# Edits to an antibody Fv against dephospho-CoA kinase

Target, dephospho-CoA kinase from Candidatus Marinimicrobia: MPNYFFYMFKLGVTGSIGAGKSAASQRLVERGALVSNSDDVAKSILFSDRSILEQLLHYFGSKILDTATGKLDSKNLAAAAFQNPSHQAFLNQLLHPKVREATRQRMLLAMNEGVKLFVVDAPLIFETGLNAELDAVLVVTAPKEIRQQRVFDRSGISPEDFIARDNLQWPEVQKVAAADYVVVNDGTKENLYRRIDAIFDQLPI

Starting Fv, numbered sequentially along each chain: VH: QVQLVQSGAEVKKPGASVKVSCKASGYTFMDADIHWVRQAPGQGLEWMGRIKLRVNFIKYAPRLQDRVTMTRDTSTSTVYMELSSLRSEDTAVYYCASQDEDNIYWGQGTTVTVSS VL: DVVMTQSPLSLPVTLGQPASISCKSSQSLEGLDGKNQLNWFQQRPGQSPRRLIYQGSNRAPGVPDRFSGSGSGTDFTLKISRVEAEDVGVYYCLQDLSSKLLFGQGTRLEIK

Modelled complex:
């Protein structure tokens, strides 16, 4: 392999629950980015790392398993973790170091393959300090009422559960203050894409 | 190890521009972020902006973004900061600072005086 | 942005007496690696800033042991056990976690 600099730009994409970060990331894929979704990375770790599974079983008990298969059930794990902040803190502390390391390995592979834009799509970029390993962070925003309706339409999540999940993240204004780019997703998908494209065109790629 | 040597003192009239250089020596030049920070007489440190040298990605402080330009010259391992439309309030010592994973290193400072 | 608040802003001290400077952050400065991304810098009159403390509590090479840092998360303290004449200057806490250099307002230490 030649000893050139690899000029891969590392962009974080984040946003409050229901803001539409996945749609923003999908548009970046269509523009040629390689996206690593941190929720997918976490899921991969949960199903492949035996030490992690054993620690989860010790903490949460067998209720996190599918009774028919005996395998980890992601819906049951989420229900157990969202019972209170301490359960969520345990899950996050257990997973975040592994997710961060797996994401670094994906970055190294992408850089060696000549990828120009690598995107980390994650809900807790600022809360975990991951932004320190990125070149920039894009925050996707939307009014809380719109975000709540989108989450309800998508998943049936109650207003109470939406508020509980939203409160586990930084307030949106704080994310906006820390962001390099902000996109408001309060309209159509086409409007979102236009705004994402404008940002993409500014990147030094 | 990065070492930062800045250009000499400047005296300017209001409305002029100043361009301060910061020459880095060290194997890790392209792996560093270079910040520009200024300090008016008797005042605290004010962050002006940063260039991520690896990707040539620049972020300016919002207060200054209309008047400041940062550039790099990779062939001479030099970073430049240019401030235009100078005012007396721009009188300050201007520092470049190199940030890598473990350390923050400061240049010696460049005094810019803006006077009629 | 993360807001860094120092207190006091002015600190007159008698030679040989202790000094203490507080720095509070609006956000935890603990990175994913468990290290606190908080530095203390000293700026003597007419000089560039000099690092005293890194990662909240580690003394930089060559810094006298009368300087110590403590704290974690959002609350940090710089202490000087016995102030000497050469300690006159301005002390800054500095956060470097968020890709900017974010400074406290500075604490001017003077001998009274």
């Amino acid at each position: 392999m030649p000893n050139y600099f690899f000029y891969m730009f590392k962009l974080g994409v984040t946003g409050s629950i229901g803001a539409g970060k996945s749609a923003a990331s999908q548009r970046l894929v269509e523009r040629g980015a390689l996206v690593s979704n941190s929720d997918d990375v976490a899921k991969s770790i949960l199903f492949s790392d035996r030490s992690i599974l054993e620690q989860l079983l010790h903490y949460f008990g067998s209720k996190i398993l599918d009774t028919a298969t005996g395998k980890l059930d992601s819906k049951n794990l989420a229900a157990a973790a969202f019972q209170n902040p301490s359960h969520q803190a345990f899950l996050n502390q257990l997973l975040h170091p592994k997710v961060r390391e797996a994401t670094r390995q994906r970055m190294l592979l992408a850089m060696n393959e000549g990828v120009k834009l690598f995107v980390v799509d994650a809900p807790l970029i600022f809360e975990t300090g991951l932004n320190a390993e990125l070149d920039a962070v894009l925050v996707v925003t939307a009014p809380k009422e719109i975000r709540q309706q989108r989450v309800f339409d998508r998943s049936g999540i109650s207003p109470e559960d939406f508020i509980a999940r939203d409160n586990l993240q930084w307030p949106e204004v704080q994310k906006v203050a820390a962001a390099d780019y902000v996109v408001v997703n309060d309209g159509t998908k086409e409007n979102l894409y236009r705004r994402i494209d404008a940002i993409f065109d500014q990147l030094p790629i | 190890q990065v070492q930062l040597v800045q250009s000499g003192a400047e005296v300017k009239k209001p409305g002029a521009s100043v361009k301060v250089s910061c020459k880095a020596s060290g194997y890790t030049f392209m792996d560093a972020d270079i910040h520009w920070v200024r300090q008016a007489p008797g005042q605290g440190l004010e962050w002006m902006g940063r260039i991520k040298l690896r990707v040539n990605f620049i972020k300016y402080a919002p207060r200054l973004q209309d008047r400041v330009t940062m550039t790099r010259d990779t062939s001479t391992s030099t970073v430049y900061m240019e401030l235009s439309s100078l005012r007396s309030e721009d009188t300050a010592v201007y520092y470049c600072a190199s940030q890598d994973e473990d350390n923050i290193y400061w240049g010696q400072g460049t005094t810019v005086t803006v006077s009629s | 942005d993360v807001v860094m608040t120092q207190s006091p802003l002015s600190l007159p001290v008698t030679l040989g007496q202790p000094a203490s400077i507080s720095c509070k952050s609006s956000q935890s400065l603990e990175g994913l690696d468990g290290k606190n991304q908080l530095n203390w810098f000293q700026q003597r009159p007419g000089q560039s800033p000099r690092r005293l403390i890194y990662q909240g509590s580690n003394r930089a090479p060559g810094v006298p042991d009368r300087f110590s840092g403590s704290g974690s998360g959002t609350d940090f303290t710089l202490k000087i056990s016995r102030v000497e004449a050469e300690d006159v200057g301005v002390y800054y806490c500095l956060q470097d976690l968020s890709s900017k250099l974010l400074f406290g307002q500075g604490t001017r230490l003077e001998i009274k």

All structures and binding effects were computed, not measured, and may be mistaken.

## Design 1

Heavy F57V + light G31L came out far ahead of the starting Fv in the prediction and became the incumbent, or best design so far. In CDR-H2, heavy F57 had lain against target F9, D135, A136, Y181 and P204; the smaller valine kept F9 and met D180. In CDR-L1, light L31 reached target T128 and G129, which glycine had not engaged. Light L32 traded its T128 contact for a backbone-to-backbone hydrogen bond with target E127, and light L97 met W170. Heavy K59 lost its salt bridge to target D180 but bonded to the A177 backbone. The Fv may have seated better, though neither edit could be credited alone.

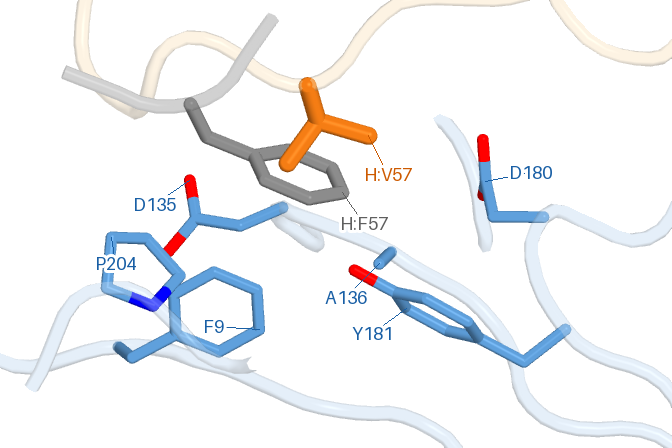
Heavy F57V near target F9, D135, D180 and Y181, with the old side chain gray, the new one orange and target residues blue. These views use one predicted model apiece and draw its polar contacts as dashes; the text counts only contacts that most of the models share.

## Design 2

Heavy V57A + light Q27R was expected to reduce affinity sharply. Alanine lost target F9 and only grazed D180, suggesting that a methyl group was too short here. In CDR-L1, light Q27 had hydrogen-bonded to target Q174, whereas arginine merely brushed P171 and Q174. Light K100 also lost its bond to the target A177 backbone. Either edit could have contributed.

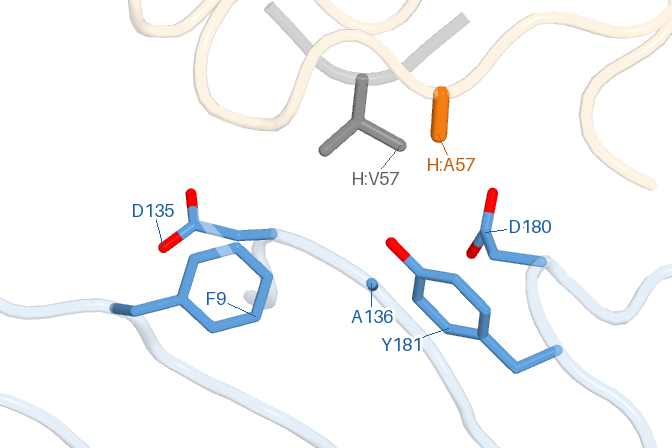
Heavy V57A beside target F9, D135 and D180.

## Design 3

Heavy M30L + light S98P was computed to be unfavorable. Heavy M30, in CDR-H1, had only skimmed target Y7, and leucine made no lasting contact. In CDR-L3, light S98 had rested against target A178, while proline lay against N131 and A132. The bond from light Q27 to target Q174 and the contact of light L97 with W170 both disappeared, perhaps because proline constrained the loop.

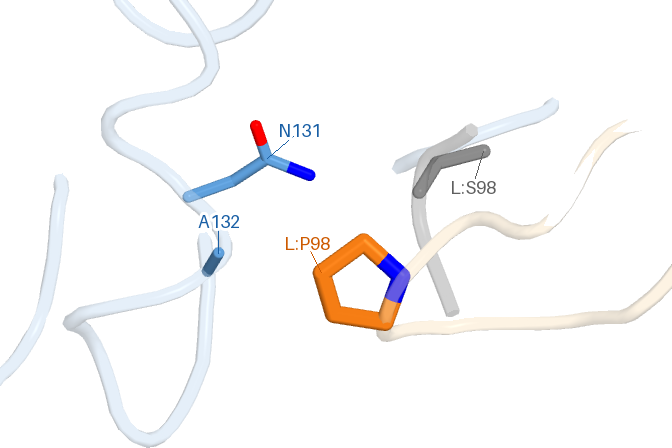
Light S98P near target N131 and A132, with the old binder superimposed on the new pose.

## Design 4

The prediction put heavy V57A + light S98N behind the incumbent. Alanine again lost target F9, while asparagine preserved the contact with A178. Heavy K59 regained its salt bridge to target D180 but gave up its backbone partners A177 and A179, and light K100 let go of A177. The resemblance to design 2 cast suspicion on V57A, although it was never tested alone.

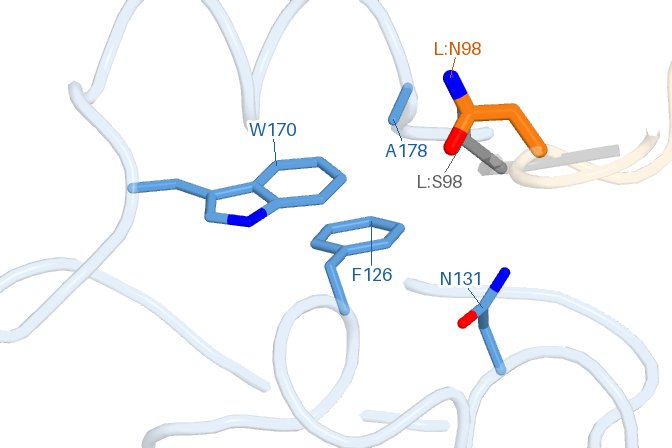
Light S98N among target F126, N131, W170 and A178.

## Design 5

Heavy R50K + heavy R54K left predicted affinity about unchanged, and the incumbent stayed. Both edits conserved positive charge in CDR-H2. Heavy K54 kept the salt bridge to target D135, touched F9 instead of Y7, and no longer sat near the like-charged K10. Heavy K50 lost arginine's salt bridge to target D180, but the pose shifted and heavy K52 took over that pairing, plausibly compensating.

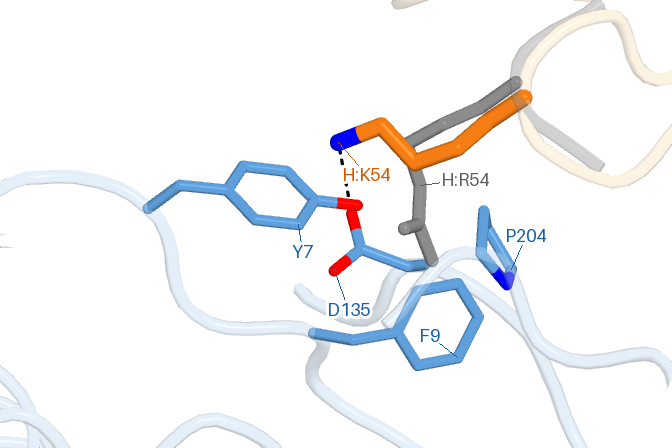
Heavy R54K near target Y7, F9 and D135, with the old binder superimposed on the new pose.

## Design 6

Heavy K52E + heavy K59L was computed to be strongly unfavorable. Heavy K52 had lain against target D135, and heavy K59 had donated hydrogen bonds to the backbone of A177 and A179. The variant could not be placed reliably, so its contacts were unknown. Glutamate would probably be repelled by the target's aspartates, and a leucine side chain cannot donate hydrogen bonds.

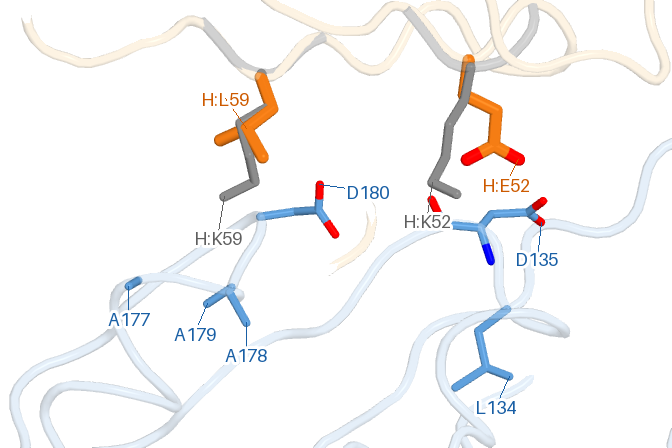
Heavy K52E + heavy K59L near target D135 and A177 to D180, with the variant overlaid on the incumbent's pose.

## Design 7

Light L31R came out behind in the prediction. Arginine retained leucine's contacts with target T128 and G129 and added a hydrogen bond to the T128 backbone, while light L32 gained L124 and T128. However, the new positive charge sat close to target R100. Repulsion, or the cost of partly burying a charge, probably outweighed the added contacts.

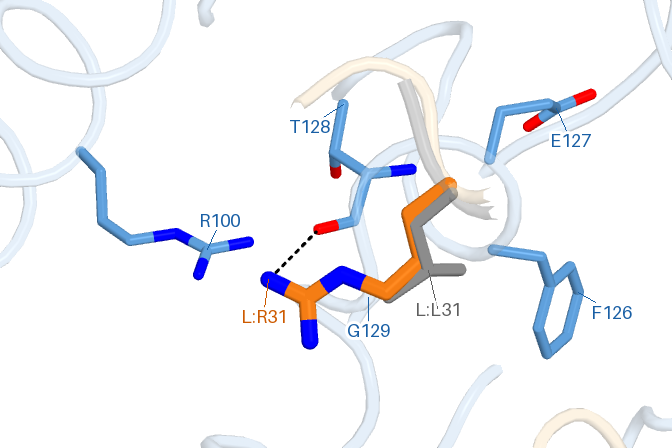
Light L31R beside target R100, T128 and G129.

## Design 8

Light A60D was computed to be roughly neutral and was not retained. Neither residue at this CDR-L2 position engaged the target. Elsewhere, heavy K59 lost its bond to the target A177 backbone without evident cost.

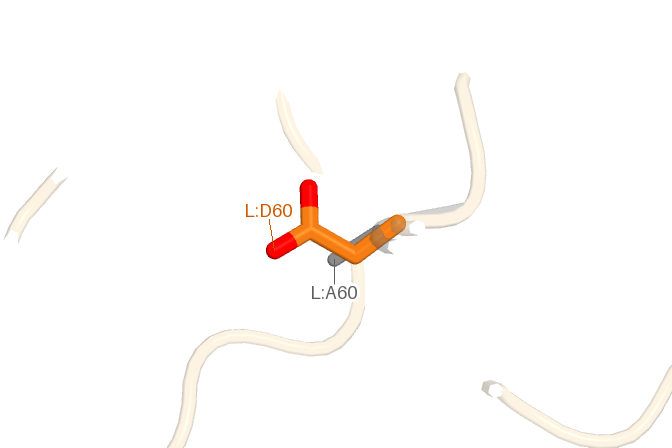
Light A60D, with no target residue close enough to be drawn.

## Design 9

With light Q27L, expected affinity stayed about level, so the incumbent remained. Leucine gave up the hydrogen bond to target Q174 but still lay against that residue and also reached W170. Nonpolar contact apparently could stand in for the polar bond.

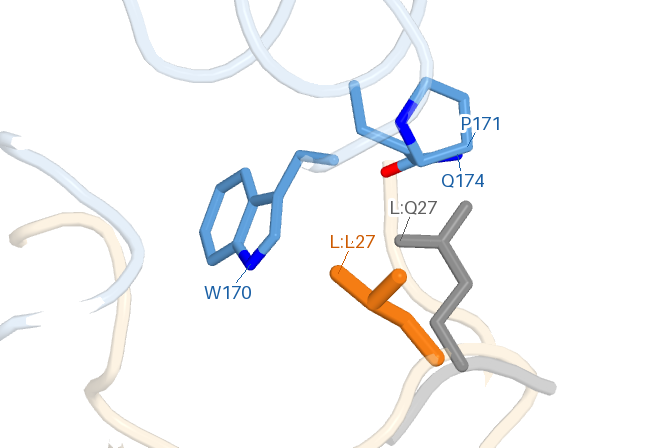
Light Q27L near target W170, P171 and Q174.

## Design 10

Heavy R50N + heavy K52E fell far behind in the prediction. The edits removed the arginine paired with target D180 and reversed the charge next to D135. As in design 6, which shared K52E, no dependable binding arrangement emerged. This suggested that the acidic patch disfavored glutamate, although both designs also removed another basic residue.

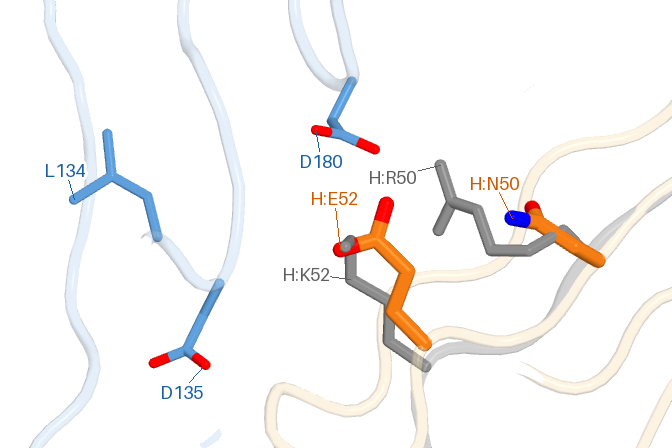
Heavy R50N + heavy K52E near target L134, D135 and D180, with the variant overlaid on the incumbent's pose.

## Design 11

Heavy K52R + light L97Y was expected to reduce affinity. Arginine stayed against target D135 and added a hydrogen bond to its backbone, while tyrosine, in CDR-L3, kept leucine's contact with W170. Heavy K59 lost its bond to target A177, but that had been tolerated in design 8. The contacts did not explain the decline.

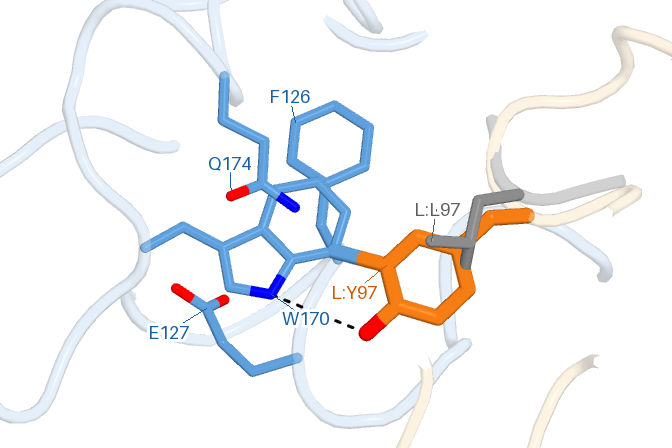
Light L97Y among target F126, E127, W170 and Q174.

## Design 12

Light A60D + light K100R was computed to be favorable, and both edits entered the incumbent. Light D60 remained clear of the target. In CDR-L3, light R100 preserved lysine's hydrogen bond to the target A177 backbone and also nestled against that residue, while heavy V55 gained Y7. Because A60D alone had been neutral, K100R was the likely source of the gain, perhaps through the broader surface of its guanidinium group.

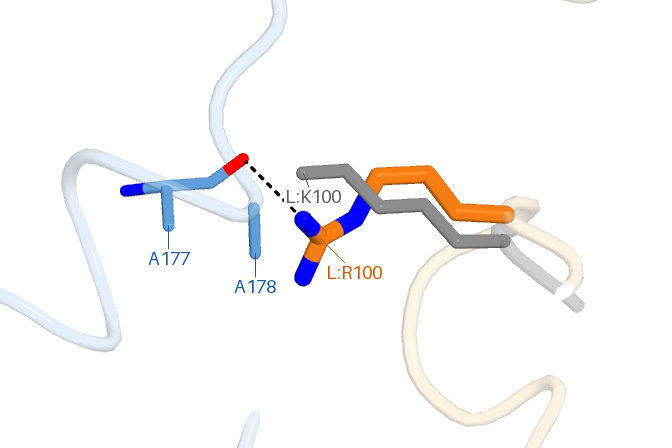
Light K100R beside target A177 and A178.

## Design 13

A large reduction in affinity was predicted for heavy V57T + light S98L. Threonine, shaped like valine but polar, hydrogen-bonded to target D180 and lost F9. Light L98 met target W170 and Q174 in place of A178, and light L31 lost T128. A new salt bridge from heavy K52 to target D180 did not rescue the design. Lost nonpolar contact or added bulk in CDR-L3 could have been responsible.

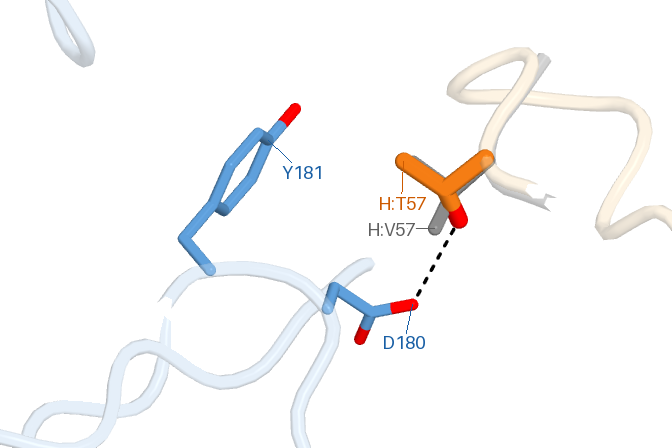
Heavy V57T near target D180 and Y181, with the old binder superimposed on the new pose.

## Design 14

Heavy R50G + light L97V came out far behind in the prediction. Glycine abolished the salt bridge to target D180, and the shorter valine no longer reached W170. Heavy K59 lost its bond to target A177, and light S98 left A178. Unlike in design 5, no new salt bridge replaced the missing one, a plausible cause that could not be separated from L97V.

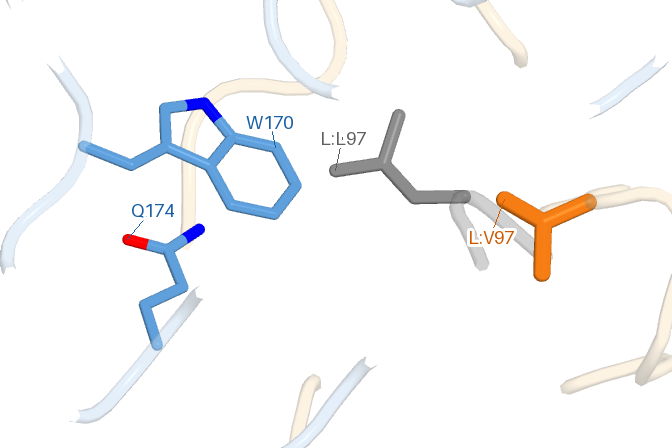
Light L97V near target W170 and Q174.

## Design 15

Light L97E was expected to enhance affinity and became the incumbent. The contact with target W170 was lost, and the backbone of light E97 hydrogen-bonded to target N131. Light V2, Q27 and L32 gained contacts with target Q174, P171 and N92, respectively, although light Q27 lost its hydrogen bond and light S98 left A178. No salt bridge appeared, so the benefit may have come from a resettling of the light chain.

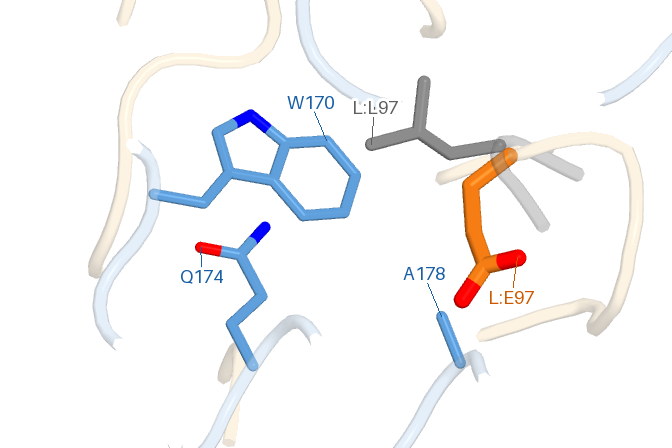
Light L97E near target W170, Q174 and A178.

## Final design and target preferences

Design 15 was the best overall and came out far ahead of the start in the prediction, with a confidently modelled interface. It carried heavy F57V + light G31L + light A60D + light L97E + light K100R.

Final sequence: VH: QVQLVQSGAEVKKPGASVKVSCKASGYTFMDADIHWVRQAPGQGLEWMGRIKLRVNVIKYAPRLQDRVTMTRDTSTSTVYMELSSLRSEDTAVYYCASQDEDNIYWGQGTTVTVSS VL: DVVMTQSPLSLPVTLGQPASISCKSSQSLELLDGKNQLNWFQQRPGQSPRRLIYQGSNRDPGVPDRFSGSGSGTDFTLKISRVEAEDVGVYYCLQDESSRLLFGQGTRLEIK

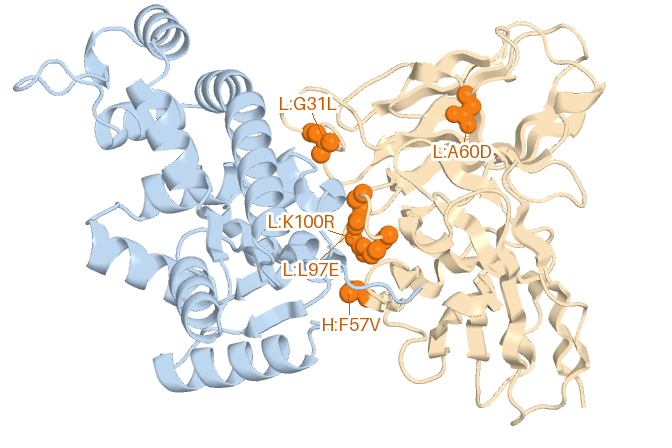
The whole final complex, with the target pale blue, the binder pale orange and side chains that differ from the start as orange spheres.

The predictions favored a basic CDR-H2 facing target D135 and D180. Heavy R50 and R54 supplied the salt bridges, with heavy K52 alongside D135, and lysines at heavy 50 and 54 were tolerated together. Heavy V55 and V57 covered target F9; designs with valine at heavy 57 outperformed those with phenylalanine, alanine or threonine, always alongside another edit. The target backbone from A177 to A179 suited hydrogen-bond donors, namely heavy K59, light S99 and light R100.

On the light chain, the predictions favored leucine at 31 against target T128 and G129, with light L32 bonding to the E127 backbone. Glutamate was preferred to leucine at light 97, so contact with target W170 was dispensable there. Light 27 accepted glutamine or leucine, and light 60 seemed indifferent to the alanine-to-aspartate change.

The predictions argued against arginine at light 31, near target R100, and, from paired edits only, against removing or reversing CDR-H2 charges or replacing light S98 with proline, asparagine or leucine. An added hydrogen bond did not by itself signal better predicted binding.